# Fitting a helical minibinder to a DUF5105 domain-containing protein

A tryptophan on one of the target's helices is the landmark of this site, which is rich in aromatic side chains and bordered by glutamates and lysines. The target is a DUF5105 domain-containing protein from Chryseobacterium, possibly a single domain of it.

Target sequence: MRIFTTVLLGMFILCVQNFGAQTQTVKPEKVFGLYFNAFVQYDNTALAELNNYVSPFLGKENTYTMDQNEVFTKEVDQFTKNFLSNFPEEIAAQSQNEAKAFFTKMLGNFKNATYSIKNIKTIPNQQADNQNISEVSVEVAFKVPSKIAIPKFNDPKKISAEELKKYLKTTTKELVDADKKITVMQIFKLYQKKDGENIYYWNGGPEELVWKLYEFYFKNFNPDNK

Starting binder: NKFEKIMKKIQKKLIEEMEKQGFDPSQILFPMLILSPFIHMQVKRKFYKKMGHPPFGDFRREFFDDDDDDDDEDLDEEEIDEIVEEAMKLLKK

Here is the predicted structure of the unmutated complex.
């Protein structure tokens, strides 16, 4: 596993070094924005623009292939399925729409994240002679509920479909009303590819940003704030 | 499929740990509701690391949708226990 990951990073560096690019140059702020919009905000237009930008100098026609609307929908469906698997089939079936609405709103609030670039610092790429890395320091903001009201019931193992639907509707309303701003600083690396006087920017593992942001986001859904 | 089996196992372990730590039954639903997406993403992240995905990101979710019992990559018990432990930390217990 580690050898394969290391080889992938090495292959990226070597491929970029060996391949001349013919694309227009783009400022690093804009390139970061394409990665953020595509992968954090599930934006297919940004994904297409990102692919058009990176493909010529990375030598791959469709570098990032996943339809982001489909990713969003599949994640919601899987979250819904996983949660409802804890209930009897007839209760789960009656609550499907309410559970899906909850997870749609939860992931929708994540996707509505915003950012502010605070600094871009260029450092040498220790693994590629005469190549640089632009480190983008970015503040990412989410809106979360300040407090979540949790309906009480006597026995969750005997919950009726009506009780479960009410619970899901109540917690969904807290997500709809979410207005507490939380922020986190992240560093996103843009590897540089020089082609004469032109500088191109790219990142080989943009999903790591998404995973780090997910971790931060869910840490701030604090159930202790009854 | 393999992803779904792992998710069921982790959810069961998480519920057992919450009960062991004295969570009131009326308090279990909210943690299950909030932590399920977190667990999902942690499993996905661990699979990405084990599968060694290409640098240009064949980020297709379909590898989780394939019913491929011949896949040599799986999460071992230590990795599963790590996910449960991280989820319990989010409950601040």
């Amino acid at each position: 596993m580690r050898i394969f990951t290391t080889v992938l990073l090495g292959m990226f560096i070597l491929c970029v070094q060996n391949f001349g690019a013919q694309t227009q140059t783009v400022k690093p702020e804009k390139v970061f924005g394409l990665y953020f919009n595509a992968f954090v905000q599930y934006d297919n237009t940004a994904l297409a623009e990102l692919n058009n930008y990176v493909s010529p100098f990375l030598g791959k026609e469709n570098t990032y292939t996943m339809d982001q609307n489909e990713v969003f929908t599949k994640e919601v469906d899987q979250f819904t399925k996983n949660f409802l698997s804890n209930f009897p089939e007839e209760i789960a079936a009656q609550s499907q729409n309410e559970a899906k609405a909850f997870f749609t709103k939860m992931l929708g609030n994540f996707k509505n994240a915003t950012y502010s670039i605070k600094n871009i610092k260029t450092i040498p790429n220790q693994q590629a002679d005469n190549q640089n890395i632009s480190e983008v320091s970015v503040e990412v903001a989410f809106k979360v509920p300040s407090k979540i009201a949790i309906p009480k019931f006597n026995d969750p193992k005997k919950i009726s479909a009506e009780e479960l639907k009410k619970y899901l509707k109540t917690t969904t309303k807290e997500l709809v009303d979410a207005d507490k701003k939380i922020t986190v600083m992240q560093i996103f690396k843009l590897y540089q590819k020089k082609d004469g006087e032109n500088i191109y920017y790219w990142n080989g593992g943009p999903e790591e940003l998404v995973w780090k942001l997910y971790e931060f986001y869910f840490k701030n859904f604090n159930p202790d704030n009854k | 499929n393999k992803f779904e089996k792992i998710m069921k196992k982790i959810q069961k372990k998480l519920i057992e740990e919450m009960e062991k730590q004295g969570f009131d039954p009326s308090q279990i639903l909210f943690p299950m509701l909030i932590l399920s997406p977190f667990i999902h993403m942690q499993v996905k992240r661990k699979f990405y690391k084990k599968m060694g995905h290409p640098p240009f990101g064949d980020f297709r979710r379909e590898f989780f949708d394939d019913d491929d019992d011949d896949d040599d990559e799986d999460l071992d018990e230590e990795e599963i226990d790590e996910i449960v432990e991280e989820a319990m930390k989010l409950l601040k217990k």

The 93-residue binder lays its second helix along the site, past that tryptophan, W211, and its other helices and a long loop touch the margins. All structures and outcomes here are computed predictions, untested by experiment. Each variant mutates the best binder so far, the template, and is compared with it.

## 1. F38D + R45K

In the binder's second helix, F38 lies against target E215 and F218, and R45 against target W211. Predicted affinity for the F38D + R45K variant goes down, and the starting binder remains the template.

D38 now reaches only target K219, while K45 leaves the tryptophan for a salt bridge with target E215. The new charge pair probably cannot repay the lost contact with aromatic rings, though either mutation could be responsible.

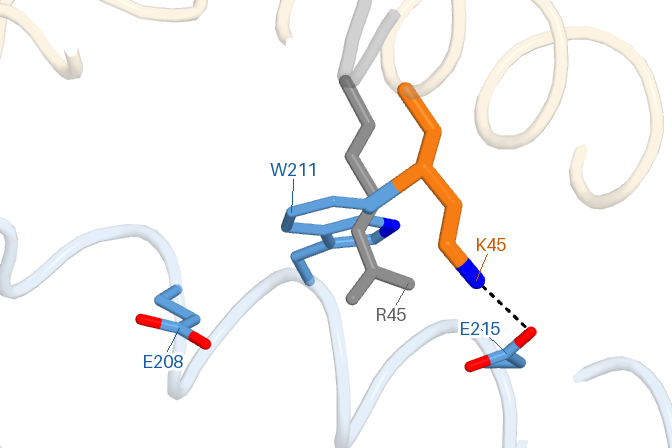
R45K near target E208, W211 and E215, with the old side chain gray, the new one orange and target residues blue. Here and below, any dashes link polar atoms that lie close in one sampled model; the text follows the consensus of the predictions, so the two can differ.

## 2. F30H + F56Y

Binder F30, in the second helix, touches target I148, I150 and P223 and has a backbone hydrogen bond to target Y167. Binder F56, in the loop, rests on target L58, K60 and T63. The binder bearing F30H + F56Y is predicted to outperform the template, and it takes over that role.

H30 gives up P223 but keeps both isoleucines and hydrogen bonds to Y167. Y56 keeps the old contacts and adds target W202 and G204. Both mutations retain a ring while adding polarity, which may suit partly exposed positions; their contributions cannot be separated.

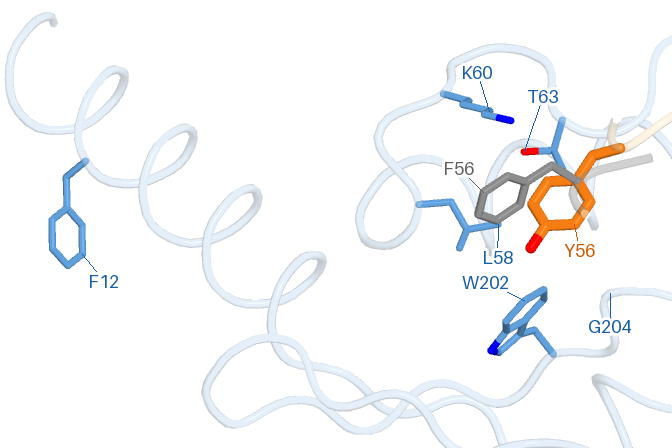
F56Y among target L58, K60, T63, W202 and G204.

## 3. S26N

Binder S26, early in the second helix, only grazes target P151, F153 and N154. Given S26N, the variant is expected to equal the template in binding, and the serine stays.

N26 hydrogen bonds to the backbone of target F153 and touches target P156, but binder P25, I28 and M32 each lose a contact. An exposed hydrogen bond competes with water, so it may be worth little here.

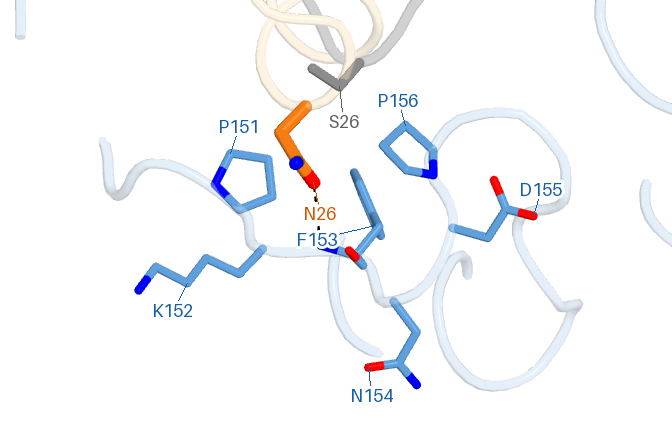
S26N beside the target loop from P151 to P156.

## 4. S26D + L90P

Here the same lightly engaged serine changes along with binder L90, which lies in the third helix against target K219 and has a backbone hydrogen bond to target N222. For the S26D + L90P variant, the modelled interface binds no differently, so neither mutation is kept.

D26 merely brushes the target loop. P90 still meets K219 but loses the hydrogen bond, and binder E86 gains a salt bridge to that lysine. Proline usually disrupts a helix, but so near the chain's end it may have little to disturb.

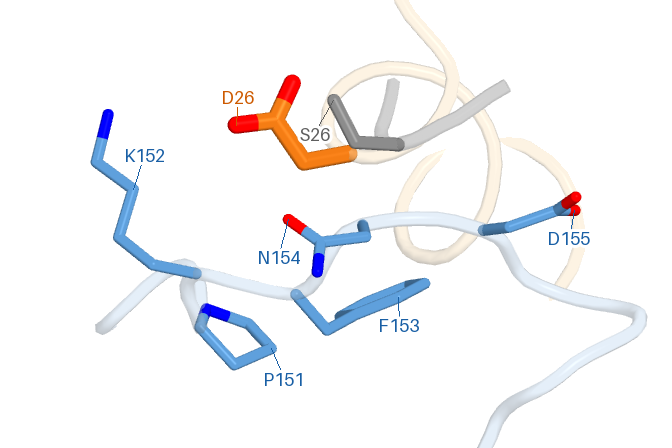
S26D near target P151, K152, F153 and N154.

## 5. K93V

K93, the binder's last residue, has no persistent partner on the target. Computed affinity following K93V is maintained, and the template is unchanged.

The valine finds no partner either, so exchanging a charge for a hydrophobic group at this free end apparently matters little.

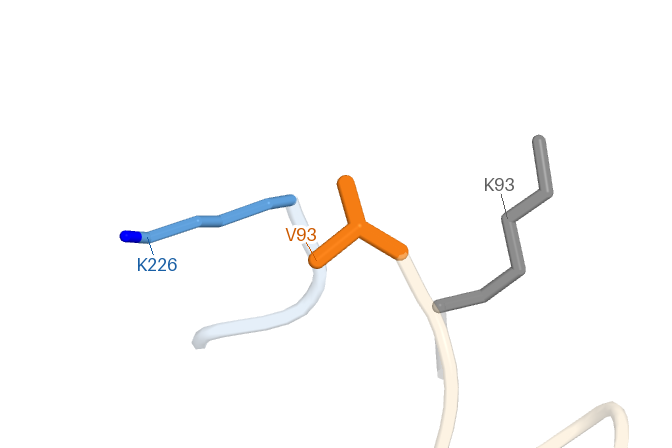
K93V with target K226.

## 6. P25V

Binder P25 sits at the start of the second helix, against target D155. Predicted affinity for the P25V variant stays the same, and the proline is retained.

V25 meets target F153, P156 and K157 and forms a backbone-to-backbone hydrogen bond with P156, something proline cannot do as a donor. Binder I28 loses its own contact with P156, however, so the change may simply redistribute contacts along this loop.

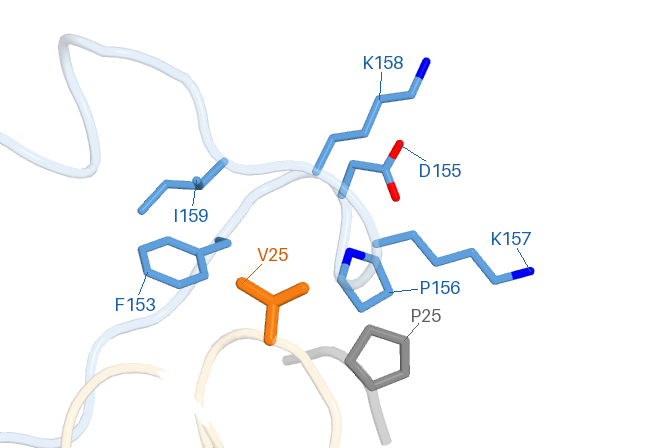
P25V beside target F153, D155, P156 and K157.

## 7. L90Y

Binder L90, with its contact to target K219 and backbone hydrogen bond to target N222, now changes alone. The binder bearing L90Y is predicted to perform like the template and is not carried forward.

Y90 keeps K219 and loses the hydrogen bond, just as proline did. The lysine seems to accept neighbors of very different shapes.

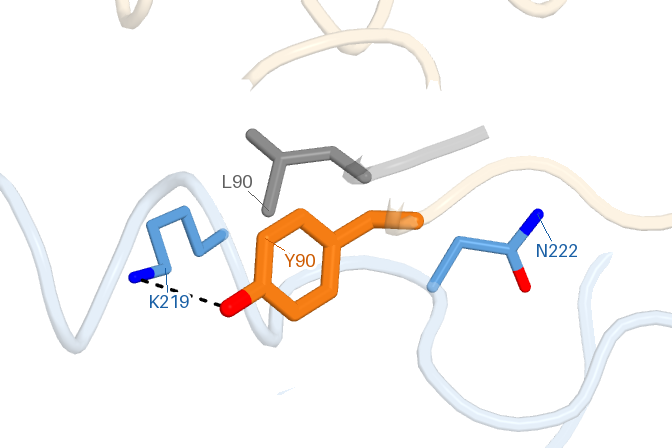
L90Y near target K219 and N222.

## 8. L33V

Binder L33 projects from the second helix into a pocket of target F83, F102, F103, Y167 and L168. Given L33V, the variant is expected to fall short of the template in binding, so the leucine stays.

V33 keeps F83, F102 and Y167 but no longer reaches F103 or L168, and binder Q11 loses hydrogen bonds to target N82 and S85. Valine is hydrophobic but shorter, and probably leaves the pocket underfilled.

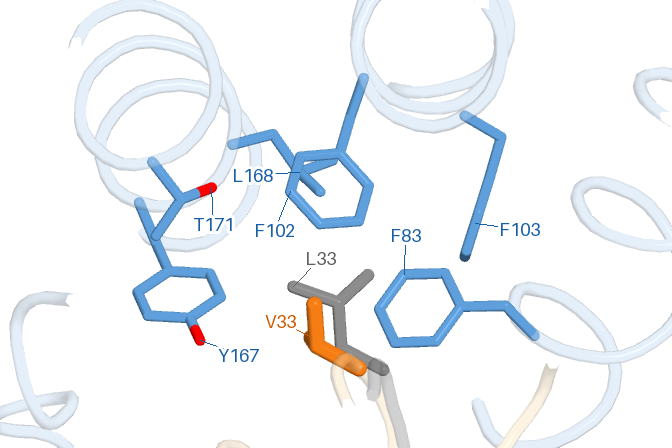
L33V among target F83, F102, F103, Y167 and L168.

## 9. L33R + E62D

The leucine in that pocket is now mutated together with binder E62, a loop residue in marginal contact with target Q78. For the L33R + E62D variant, the modelled interface binds worse, and the template stands.

R33 hydrogen bonds to target Y167 and T171, and D62 to Q78. Like valine, though, arginine misses target F103 and L168, and it brings a charge into hydrophobic surroundings. Poor filling of the pocket is the likely cause, although E62D is not tested alone.

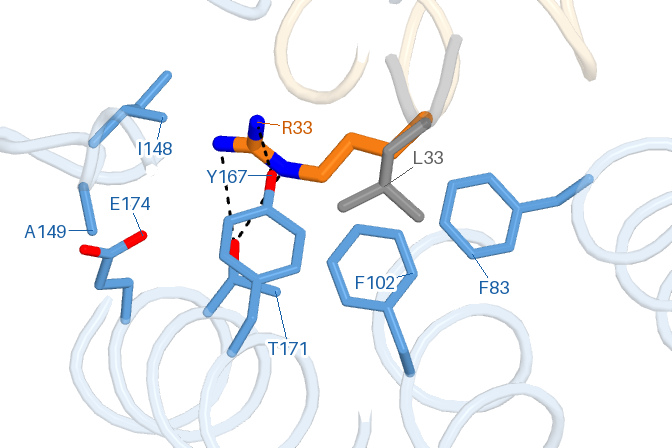
L33R near target F83, F102, Y167 and T171.

## 10. S26P + I34K

Binder S26 skims the target loop around F153, while binder I34, further along the second helix, leans on target F221. With the template as reference, computed affinity following S26P + I34K is maintained, and the pair is set aside.

P26 touches the loop only lightly, and K34 still lies against F221. Lysine's methylene groups can plausibly stand in for isoleucine while its charge stays in solvent.

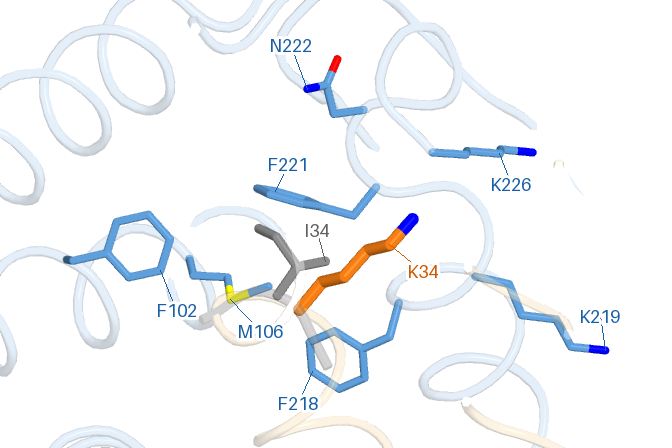
I34K near target F218, F221 and N222.

## 11. H40K

Binder H40, in the second helix, lies against target Q78 and F79 and hydrogen bonds to target N82. Predicted affinity for the H40K variant goes down, so the histidine is kept.

K40 retains Q78 and F79 but loses the hydrogen bond, and binder M32 loses target F83 and F87. A compact ring probably combines packing and hydrogen bonding here better than a flexible, charged chain can.

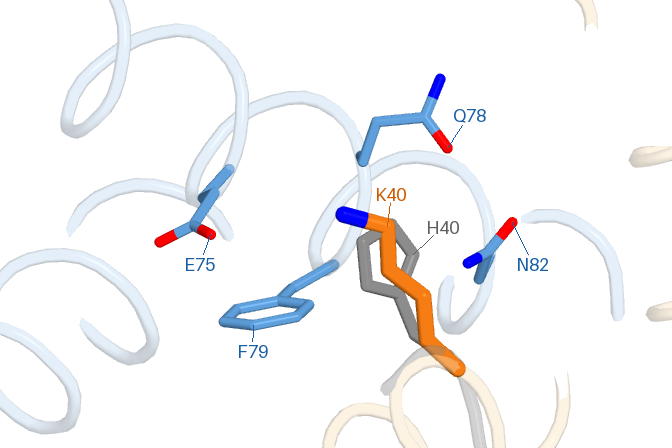
H40K near target Q78, F79 and N82.

## 12. L91I

Binder L91, near the end of the third helix, makes only glancing contact with target N222. The binder bearing L91I is predicted to outperform the template and replaces it, carrying F30H + F56Y along.

I91 has no lasting contact with the target, and binder I28 and M32 actually lose some of theirs. The contacts do not explain this gain.

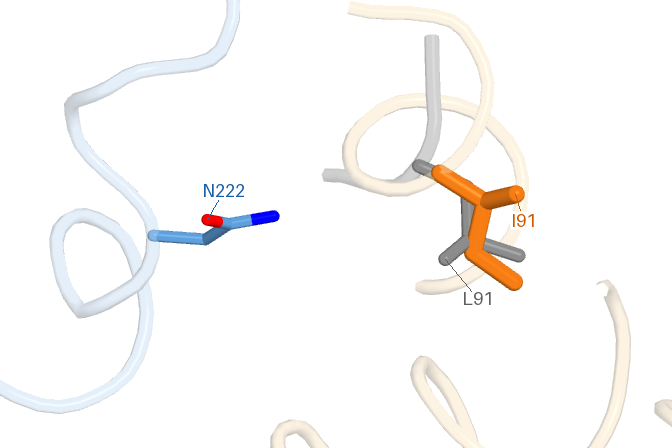
L91I with target N222.

## 13. P37M + F64N

Binder P37, midway along the second helix, nestles among target F79, F103, M106 and F218, whereas binder F64, in the loop, has no regular partner. Given P37M + F64N, the variant is expected to fall short of the template in binding and is dropped.

M37 keeps those neighbors and adds target Y214, and N64 meets target K74. Elsewhere, binder R60 loses its hydrogen bond to Y214, and binder F38 and K44 lose target K219 and W211. Methionine may crowd the site or alter the helix shape that proline sets, but F64N could also contribute.

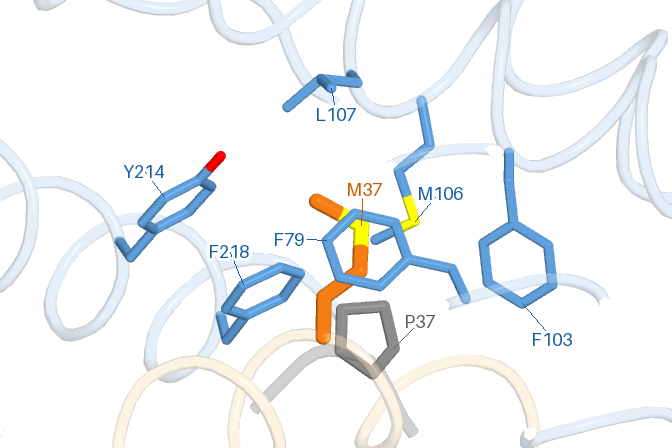
P37M among target F79, F103, M106, Y214 and F218.

## 14. Q11F + M41Y

Binder Q11, in the first helix, hydrogen bonds to target S85, N86 and the backbone of N82. Binder M41, in the second, contacts target F79, W211, Y214 and F218. For the Q11F + M41Y variant, the modelled interface binds no differently, leaving the template as it is.

F11 trades the hydrogen bonds for packing against N82 and N86. Y41 keeps the aromatic neighbors and adds a hydrogen bond to target E75. Both mutations may be tolerated, or one may offset the other.

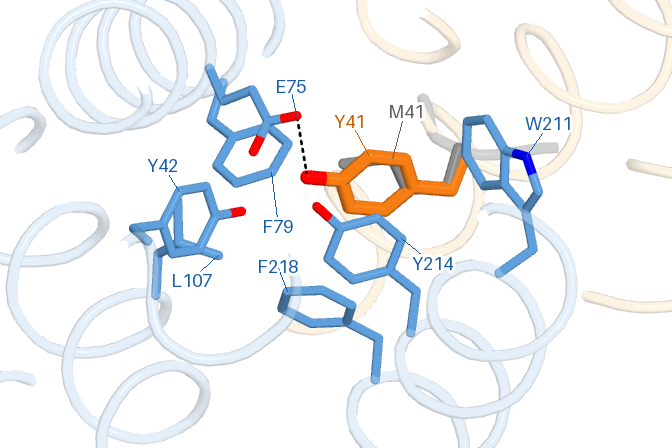
M41Y among target E75, F79, W211, Y214 and F218.

## 15. L35N

Binder L35, in the second helix, just brushes target F218. Computed affinity following L35N decreases relative to the template, and the leucine is retained.

N35 makes no persistent target contact, and binder R60 again loses its hydrogen bond to target Y214. So light an original contact hardly explains the result. The leucine may support the binder's own fold, and asparagine is a poor helix former.

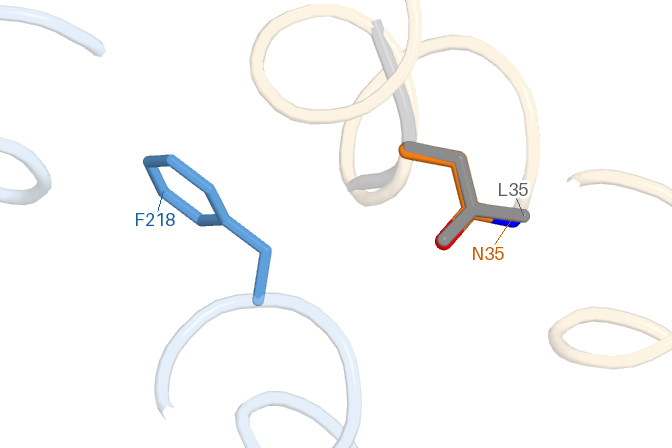
L35N with target F218.

## What this target wants

The best design overall is variant 12, with F30H + F56Y + L91I. It is predicted to bind better than the starting binder, through a confidently modelled interface.

Final sequence: NKFEKIMKKIQKKLIEEMEKQGFDPSQILHPMLILSPFIHMQVKRKFYKKMGHPPYGDFRREFFDDDDDDDDEDLDEEEIDEIVEEAMKLIKK

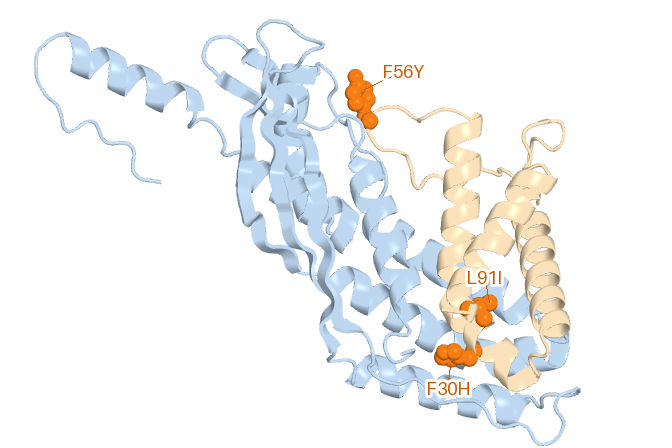
The final complex, with the target pale blue, the binder pale orange and the side chains that differ from the start as orange spheres.

The predictions favor a second helix that fits the target's aromatic surface closely. At binder position 33 they prefer leucine, which reaches target F103 and L168, and at 40 histidine, which lies against target F79 and bonds to N82. Leucine is preferred to asparagine at binder position 35, perhaps for structural reasons. Binder P37, F38 and R45 are worth keeping, although each changes only as part of a pair, and position 41 appears to take methionine or tyrosine.

Toward the edges, the predictions favor the combination of polar rings at binder positions 30 and 56, and, for unclear reasons, isoleucine at 91. Binder loop residues F59 and R60 also contact the target broadly but are untested. Binder positions 25, 26, 34, 90 and 93 accept the substitutions tried without predicted benefit.

The main thing to avoid is shortening a well-enclosed hydrophobic side chain or exchanging it for a charged one. In these models, new hydrogen bonds and salt bridges do not make up for lost packing at the center of the site.